Engineer: The target is the small ribosomal subunit protein uS4 from Nitrososphaeria.

Target sequence: MGDPRKSKKNYNRPRSIWTSDQISSELYVVGSYGLRNKRELWKAQTEIARIRNQARALLSLSIDVRHEKETQLLNYISRLGLVSSGSSLDDVLNLKIEDILERRLQTIIMKKSNLKSPYQARQLVVHGHVSLGNRKINLPGYLVRKEEESQILVHFTPAIETSESIKNN

Starting minibinder: HMTKEERRERLIELIEEEIRLFMAAFEQQIRDIRRMEARLARRGGNDPELRRDLREARRELRESQRQFAKDIREKLELLAAEQ

In silico complex, binder last:
């Protein structure tokens, strides 16, 4: 199905000008957040693109039609801790991939526990040293909701913090 | 400011963009799953972390498909409401 709009030529533009900068940015993000593979980075990219597309769709509507859907979207984004109460659709459009990555359990653990690297935080989560309320959670990519943040408990042992090779504990 | 027809056209553009986002995501997810399956087969199935990653990737594929269907339905409802 052809697009009669004037922007069709732009869809076929080569990406060569920005390919090196995009690759460097992705490697930086993967390293900075301790992502295990490109799938984790790409999941976050897809989610932010989806959220932005939803916000743009609502902004394209007349006010009569969008109010309930706007409230639903803003409540969802606010519950994830990505925007504050009273935020607007424009604030949703300003979200960046880093905002989603900051809500990963792995990232929150690294920062709350003042760890040297995101990989150390990932190991704590995977090996069952993190609890959410009274249950252990081992999903580094779990997106921590705003209300859950205060329920996170990290159970360090000195042997694990100083050496990962100690297996008798 | 925007006419009814211009709002409908904009919404259709956003639907087309959602389809492009889904198709790109789907193709990459399938490629990634196939790579993990091949790797697990080479190890005779004896890689628990890879098994977990594969299970997670398959779940994410199903979730992506459900989310796409939900998003498209919602935009079609918005398009109908702009009658």
């Amino acid at each position: 199905m052809g697009d009669p709009r004037k922007s069709k030529k732009n869809y076929n533009r080569p990406r060569s000008i920005w390919t090196s900068d995009q690759i460097s940015s992705e490697l930086y993000v993967v390293g900075s957040y301790g992502l295990r593979n490109k799938r984790e980075l790409w999941k976050a990219q897809t989610e932010i693109a989806r959220i932005r597309n939803q916000a743009r769709a609502l902004l394209s509507l007349s006010i009569d039609v969008r109010h309930e859907k706007e409230t639903q979207l803003l409540n969802y984004i606010s519950r994830l801790g990505l925007v504050s109460s009273g935020s607007s659709l424009d604030d949703v459009l300003n979200l960046k991939i880093e905002d989603i990555l900051e809500r990963r359990l792995q990232t929150i653990i690294m920062k709350k526990s003042n760890l040297k690297s995101p990989y150390q935080a990932r190991q704590l989560v995977v090996h069952g040293h993190v609890s959410l309320g009274n249950r252990k959670i081992n999903l580094p990519g779990y997106l921590v909701r705003k209300e859950e943040e205060s329920q996170i408990l990290v159970h360090f042992t000195p042997a694990i913090e100083t050496s990962e090779s100690i297996k008798n504990n | 400011h925007m006419t009814k027809e211009e709002r409908r056209e904009r919404l259709i553009e956003l639907i087309e963009e959602e389809i492009r986002l889904f198709m790109a995501a789907f193709e990459q997810q399938i490629r990634d799953i196939r790579r993990m399956e091949a790797r697990l087969a080479r190890r005779g199935g004896n890689d628990p972390e890879l098994r977990r990653d594969l299970r997670e990737a398959r779940r994410e594929l199903r979730e992506s498909q459900r989310q796409f269907a939900k998003d498209i339905r919602e935009k079609l409802e918005l398009l109908a409401a702009e009658q």

How does it sit?

Analyst: It lays two helices against a mostly helical site. On binder helix 1, L11 and L14 cover target A57, E17 pairs with target R56, and Q28 rests on target W42. Helix 2 offers acidic residues to target R36, R39, K43 and R50, and ends near target L61 and S62. Every structure and change in binding here is computed, not measured.

Engineer: The first mutant combines E13D and E17V. What do those residues touch?

Analyst: E13 has no steady contact, while E17 forms a salt bridge with target R56. Predicted affinity is far lower, with no reliable placement of the binder. Losing the charge pair is a plausible cause, but the edits are not separated.

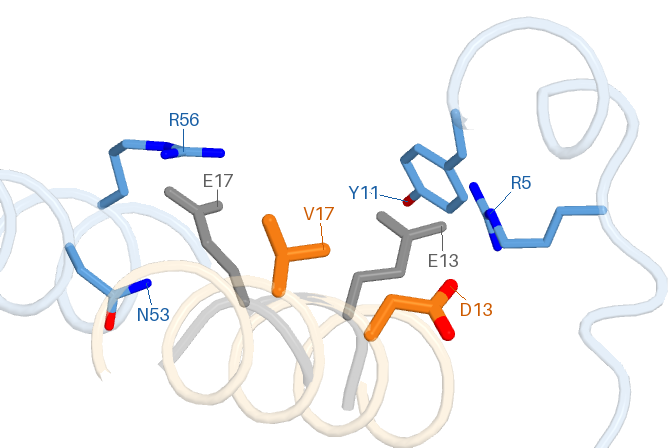
E17V and E13D with target R5, Y11, N53 and R56; close-ups show old side chains in gray, new ones in orange and target residues in blue. Only one of the repeated predictions is pictured each time, with dashes for its possible hydrogen bonds; the text counts only contacts that most of the models share.

Engineer: What about Q28M?

Analyst: Q28 lies against target W42. Predicted affinity is about the same. Methionine rests on that ring too, so a greasier chain apparently adds little.

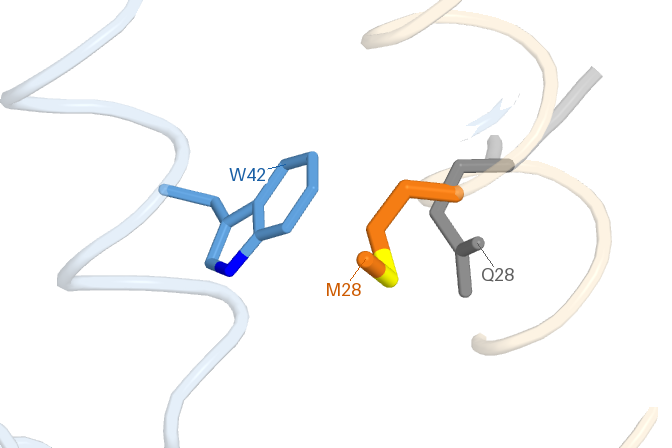
Q28M beside target W42.

Engineer: And L14A?

Analyst: L14 packs against target R56 and A57, and its backbone hydrogen-bonds to target N53. The edit is predicted to weaken binding. Alanine keeps the backbone bond and A57 but misses R56, and binder E17 loses its salt bridge. Leucine's bulk may help hold that arginine in position.

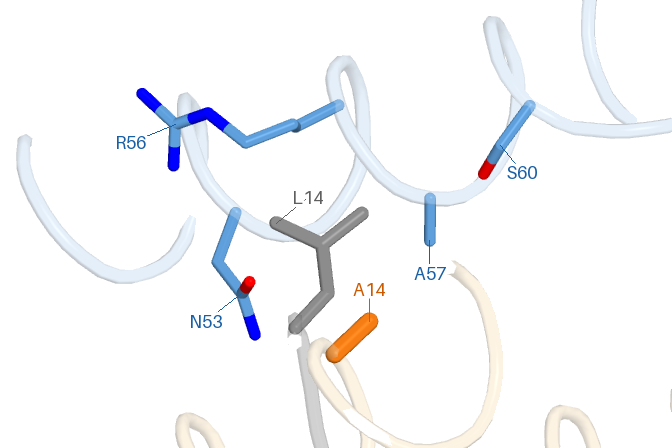
L14A with target N53, R56, A57 and S60.

Engineer: How does E16I fare?

Analyst: E16 has no lasting contact with the target. The mutant comes out level in the prediction. Isoleucine finds no partner either, which probably explains it, although binder E82 loses its hydrogen bond to the backbone of target S62.

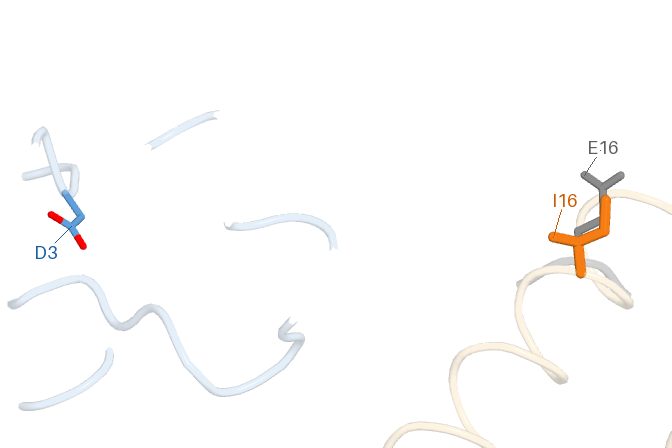
E16I with target D3.

Engineer: What does L14E do?

Analyst: It replaces the leucine covering target R56 and A57. This is expected to be a much weaker binder, and no dependable pose emerges. Even with an arginine nearby, burying a carboxylate against A57 is probably costly.

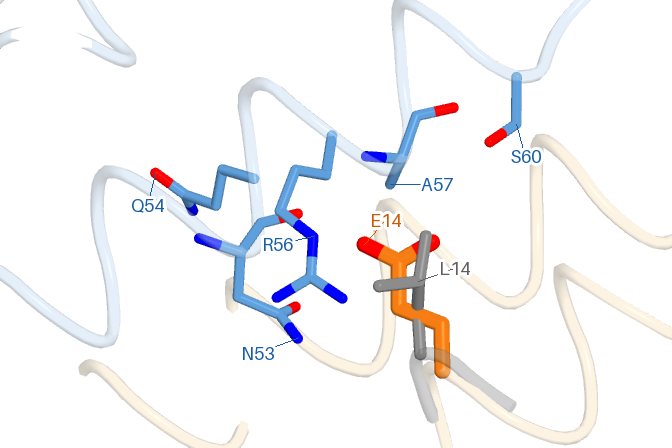
L14E with target N53, Q54, R56, A57 and S60.

Engineer: And L11Q?

Analyst: L11 sits on target A57. The mutant comes out far behind in the prediction, with its placement uncertain. A polar amide is likely a poor cover for alanine's methyl group, which offers no hydrogen bond.

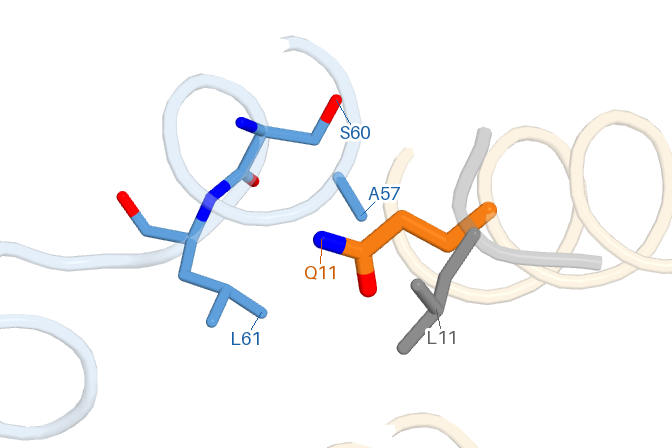
L11Q with target A57, S60 and L61.

Engineer: On helix 2, what about E56L?

Analyst: Binder E56 only grazes target R39. Predicted affinity is lower. The leucine reaches target L139, so the contacts alone don't explain the drop. Removing a negative charge near a basic patch may matter.

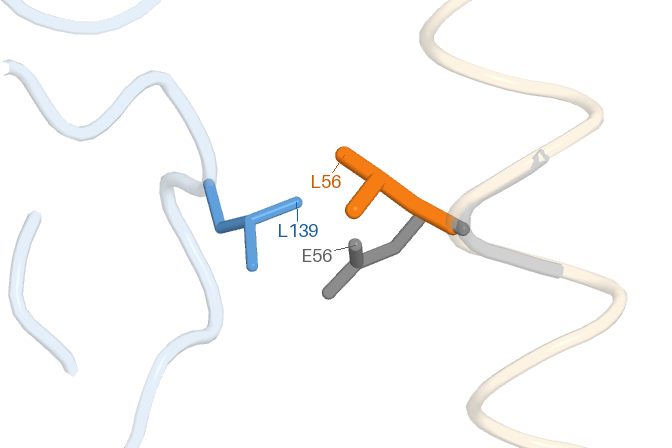
E56L beside target L139.

Engineer: The next mutant pairs L11F with E18Q.

Analyst: L11 touches target A57, and E18 just brushes target R50 and N53. The pair is predicted to strengthen binding greatly, and it becomes the baseline. F11 spans target A57 and L61, while Q18 stays marginal. Binder F22 also meets target R50, and Q28 leaves target W42. The ring's longer reach is an attractive explanation, though this mutant alone cannot assign credit.

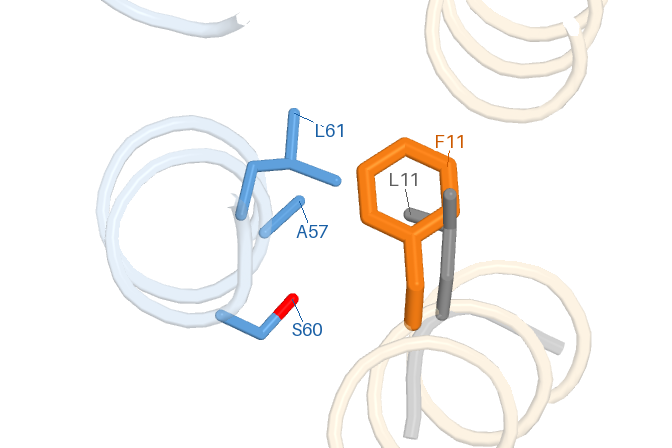
L11F with target A57, S60 and L61.

Engineer: What happens with F11L, keeping Q18?

Analyst: F11 covers target A57 and L61. The mutant comes out behind the baseline in the prediction. Leucine keeps A57 but loses L61. This isolates position 11 and suggests that phenylalanine helps by covering more of the hydrophobic patch.

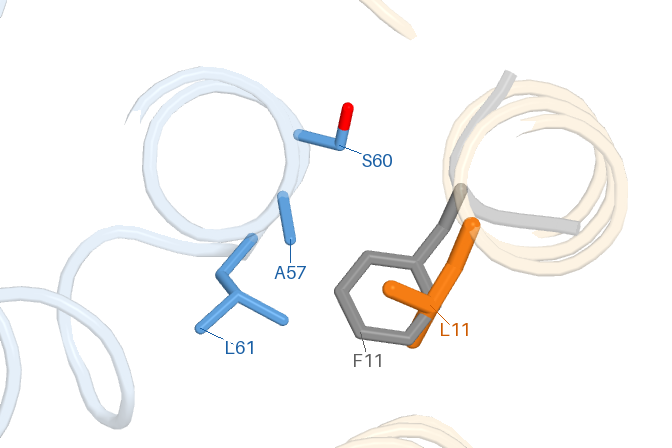
F11L with target A57, S60 and L61.

Engineer: How about L14V with E82K?

Analyst: L14 lies on target R56 and A57. E82 touches target L61 and hydrogen-bonds to both the side chain and backbone of target S62. Together the edits are predicted to weaken binding. Valine retains leucine's partners, whereas lysine loses those of E82 and merely skims target V65. That points toward E82K, but valine is less comfortable in a helix and could share the blame.

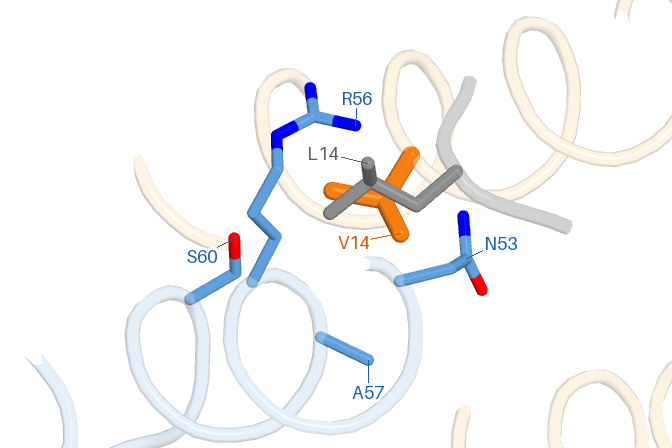
L14V with target N53, R56, A57 and S60.

Engineer: And F22Y?

Analyst: F22 leans on target R50. Predicted affinity is essentially unchanged. Tyrosine hardly reaches R50, while binder D71 gains packing there and other contacts shift. The added hydroxyl seems to bring no net benefit.

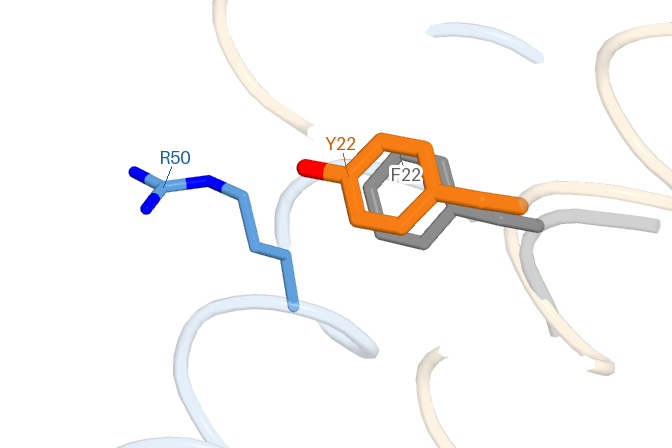
F22Y beside target R50.

Engineer: What about A25Y together with L78D?

Analyst: In the baseline, A25 makes only glancing contact with target W42 and T46, and L78 lies against target L61 and K69. The mutant is expected to be a stronger binder, so both edits carry forward. Y25 packs against target W42, K43 and T46, while D78 keeps leucine's partners and adds a salt bridge to K69. Filling a gap and pairing a charge could each help, and neither edit is tested alone.

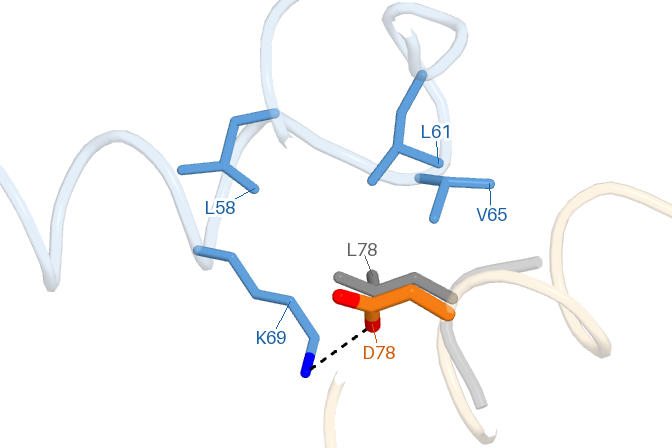
L78D with target L58, L61, V65 and K69.

Engineer: Then E60Y with E82R?

Analyst: E60 forms salt bridges with target R39 and K43, and E82 holds target S62 through hydrogen bonds. Predicted affinity is much lower, and the model cannot settle on a pose. Both edits remove an acid facing a largely basic target, which probably hurts, though their shares are unknown.

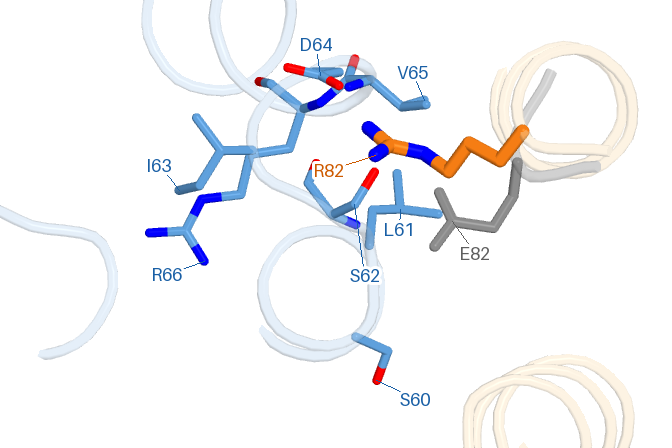
E82R with target S60, L61, S62, V65 and R66.

Engineer: What does E74R do?

Analyst: E74 has only a faint contact with target K69. The edit is predicted to weaken binding sharply, leaving no trustworthy pose. So slight a contact hardly explains that, but arginine may repel K69 and disturb its pairing with binder D78.

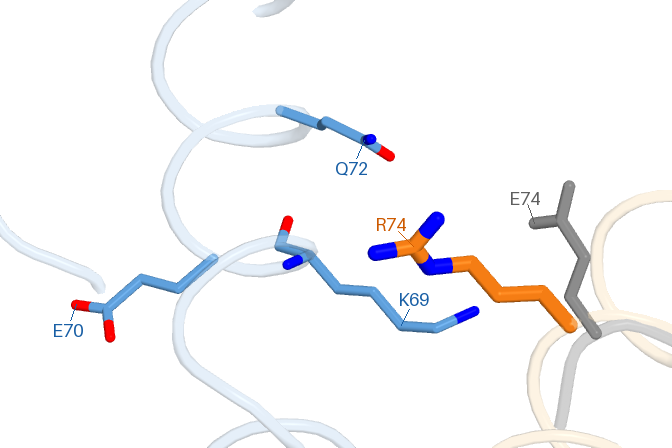
E74R with target K69, E70 and Q72.

Engineer: And Q28K?

Analyst: Q28 is again resting on target W42 in this baseline. The mutant comes out ahead in the prediction and becomes the baseline. K28 stays on W42, and binder D32 joins it, although E60 loses its salt bridge to target K43. Lysine may place its positive charge near the aromatic ring, something glutamine and methionine cannot offer. Methionine appears in an earlier baseline, however, so the comparison is imperfect.

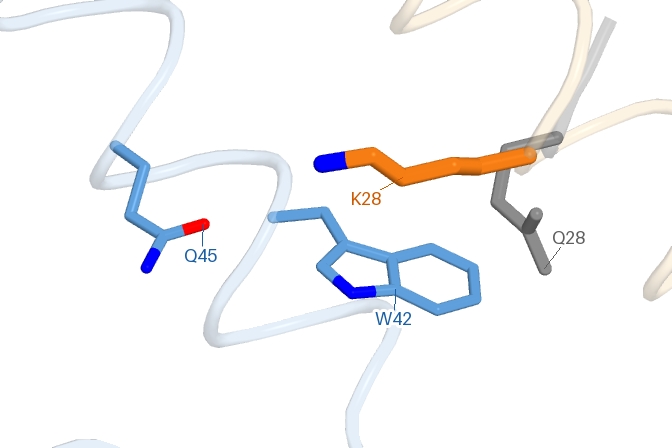
Q28K with target W42 and Q45.

Engineer: Which design is best overall?

Analyst: That last one, carrying L11F, E18Q, A25Y, Q28K and L78D. Its predicted affinity is far higher than the starting design's, and its interface is modelled with confidence.

Final sequence: HMTKEERRERFIELIEEQIRLFMAYFEKQIRDIRRMEARLARRGGNDPELRRDLREARRELRESQRQFAKDIREKLEDLAAEQ

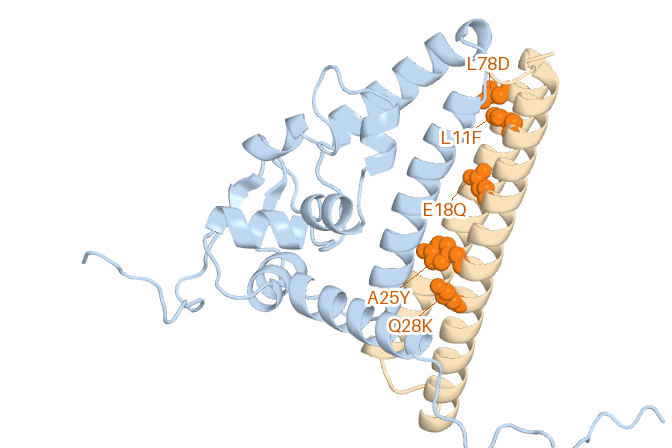
The final complex, with the target in pale blue, the binder in pale orange and side chains that differ from the start as orange spheres.

Engineer: So what does this target want from a binder?

Analyst: The predictions favor hydrophobic bulk around target A57: phenylalanine at binder position 11, reaching target L61, and leucine at 14. At target W42 they favor lysine at 28, and tyrosine at 25 as part of a pair with D78.

Acidic residues meet the target's basic ones: binder E17 with R56, D53 with R36, D32 and E60 with R39, D71 with R50, and D78 with K69. Binder E82 hydrogen-bonds to target S62. These roles rest on modelled contacts or paired edits, so they are less certain.

The predictions disfavor the smaller or polar replacements tried at 11 and 14, leucine for E56, and positive charge at 74 and possibly 82. Isoleucine at 16 and tyrosine at 22 make little predicted difference.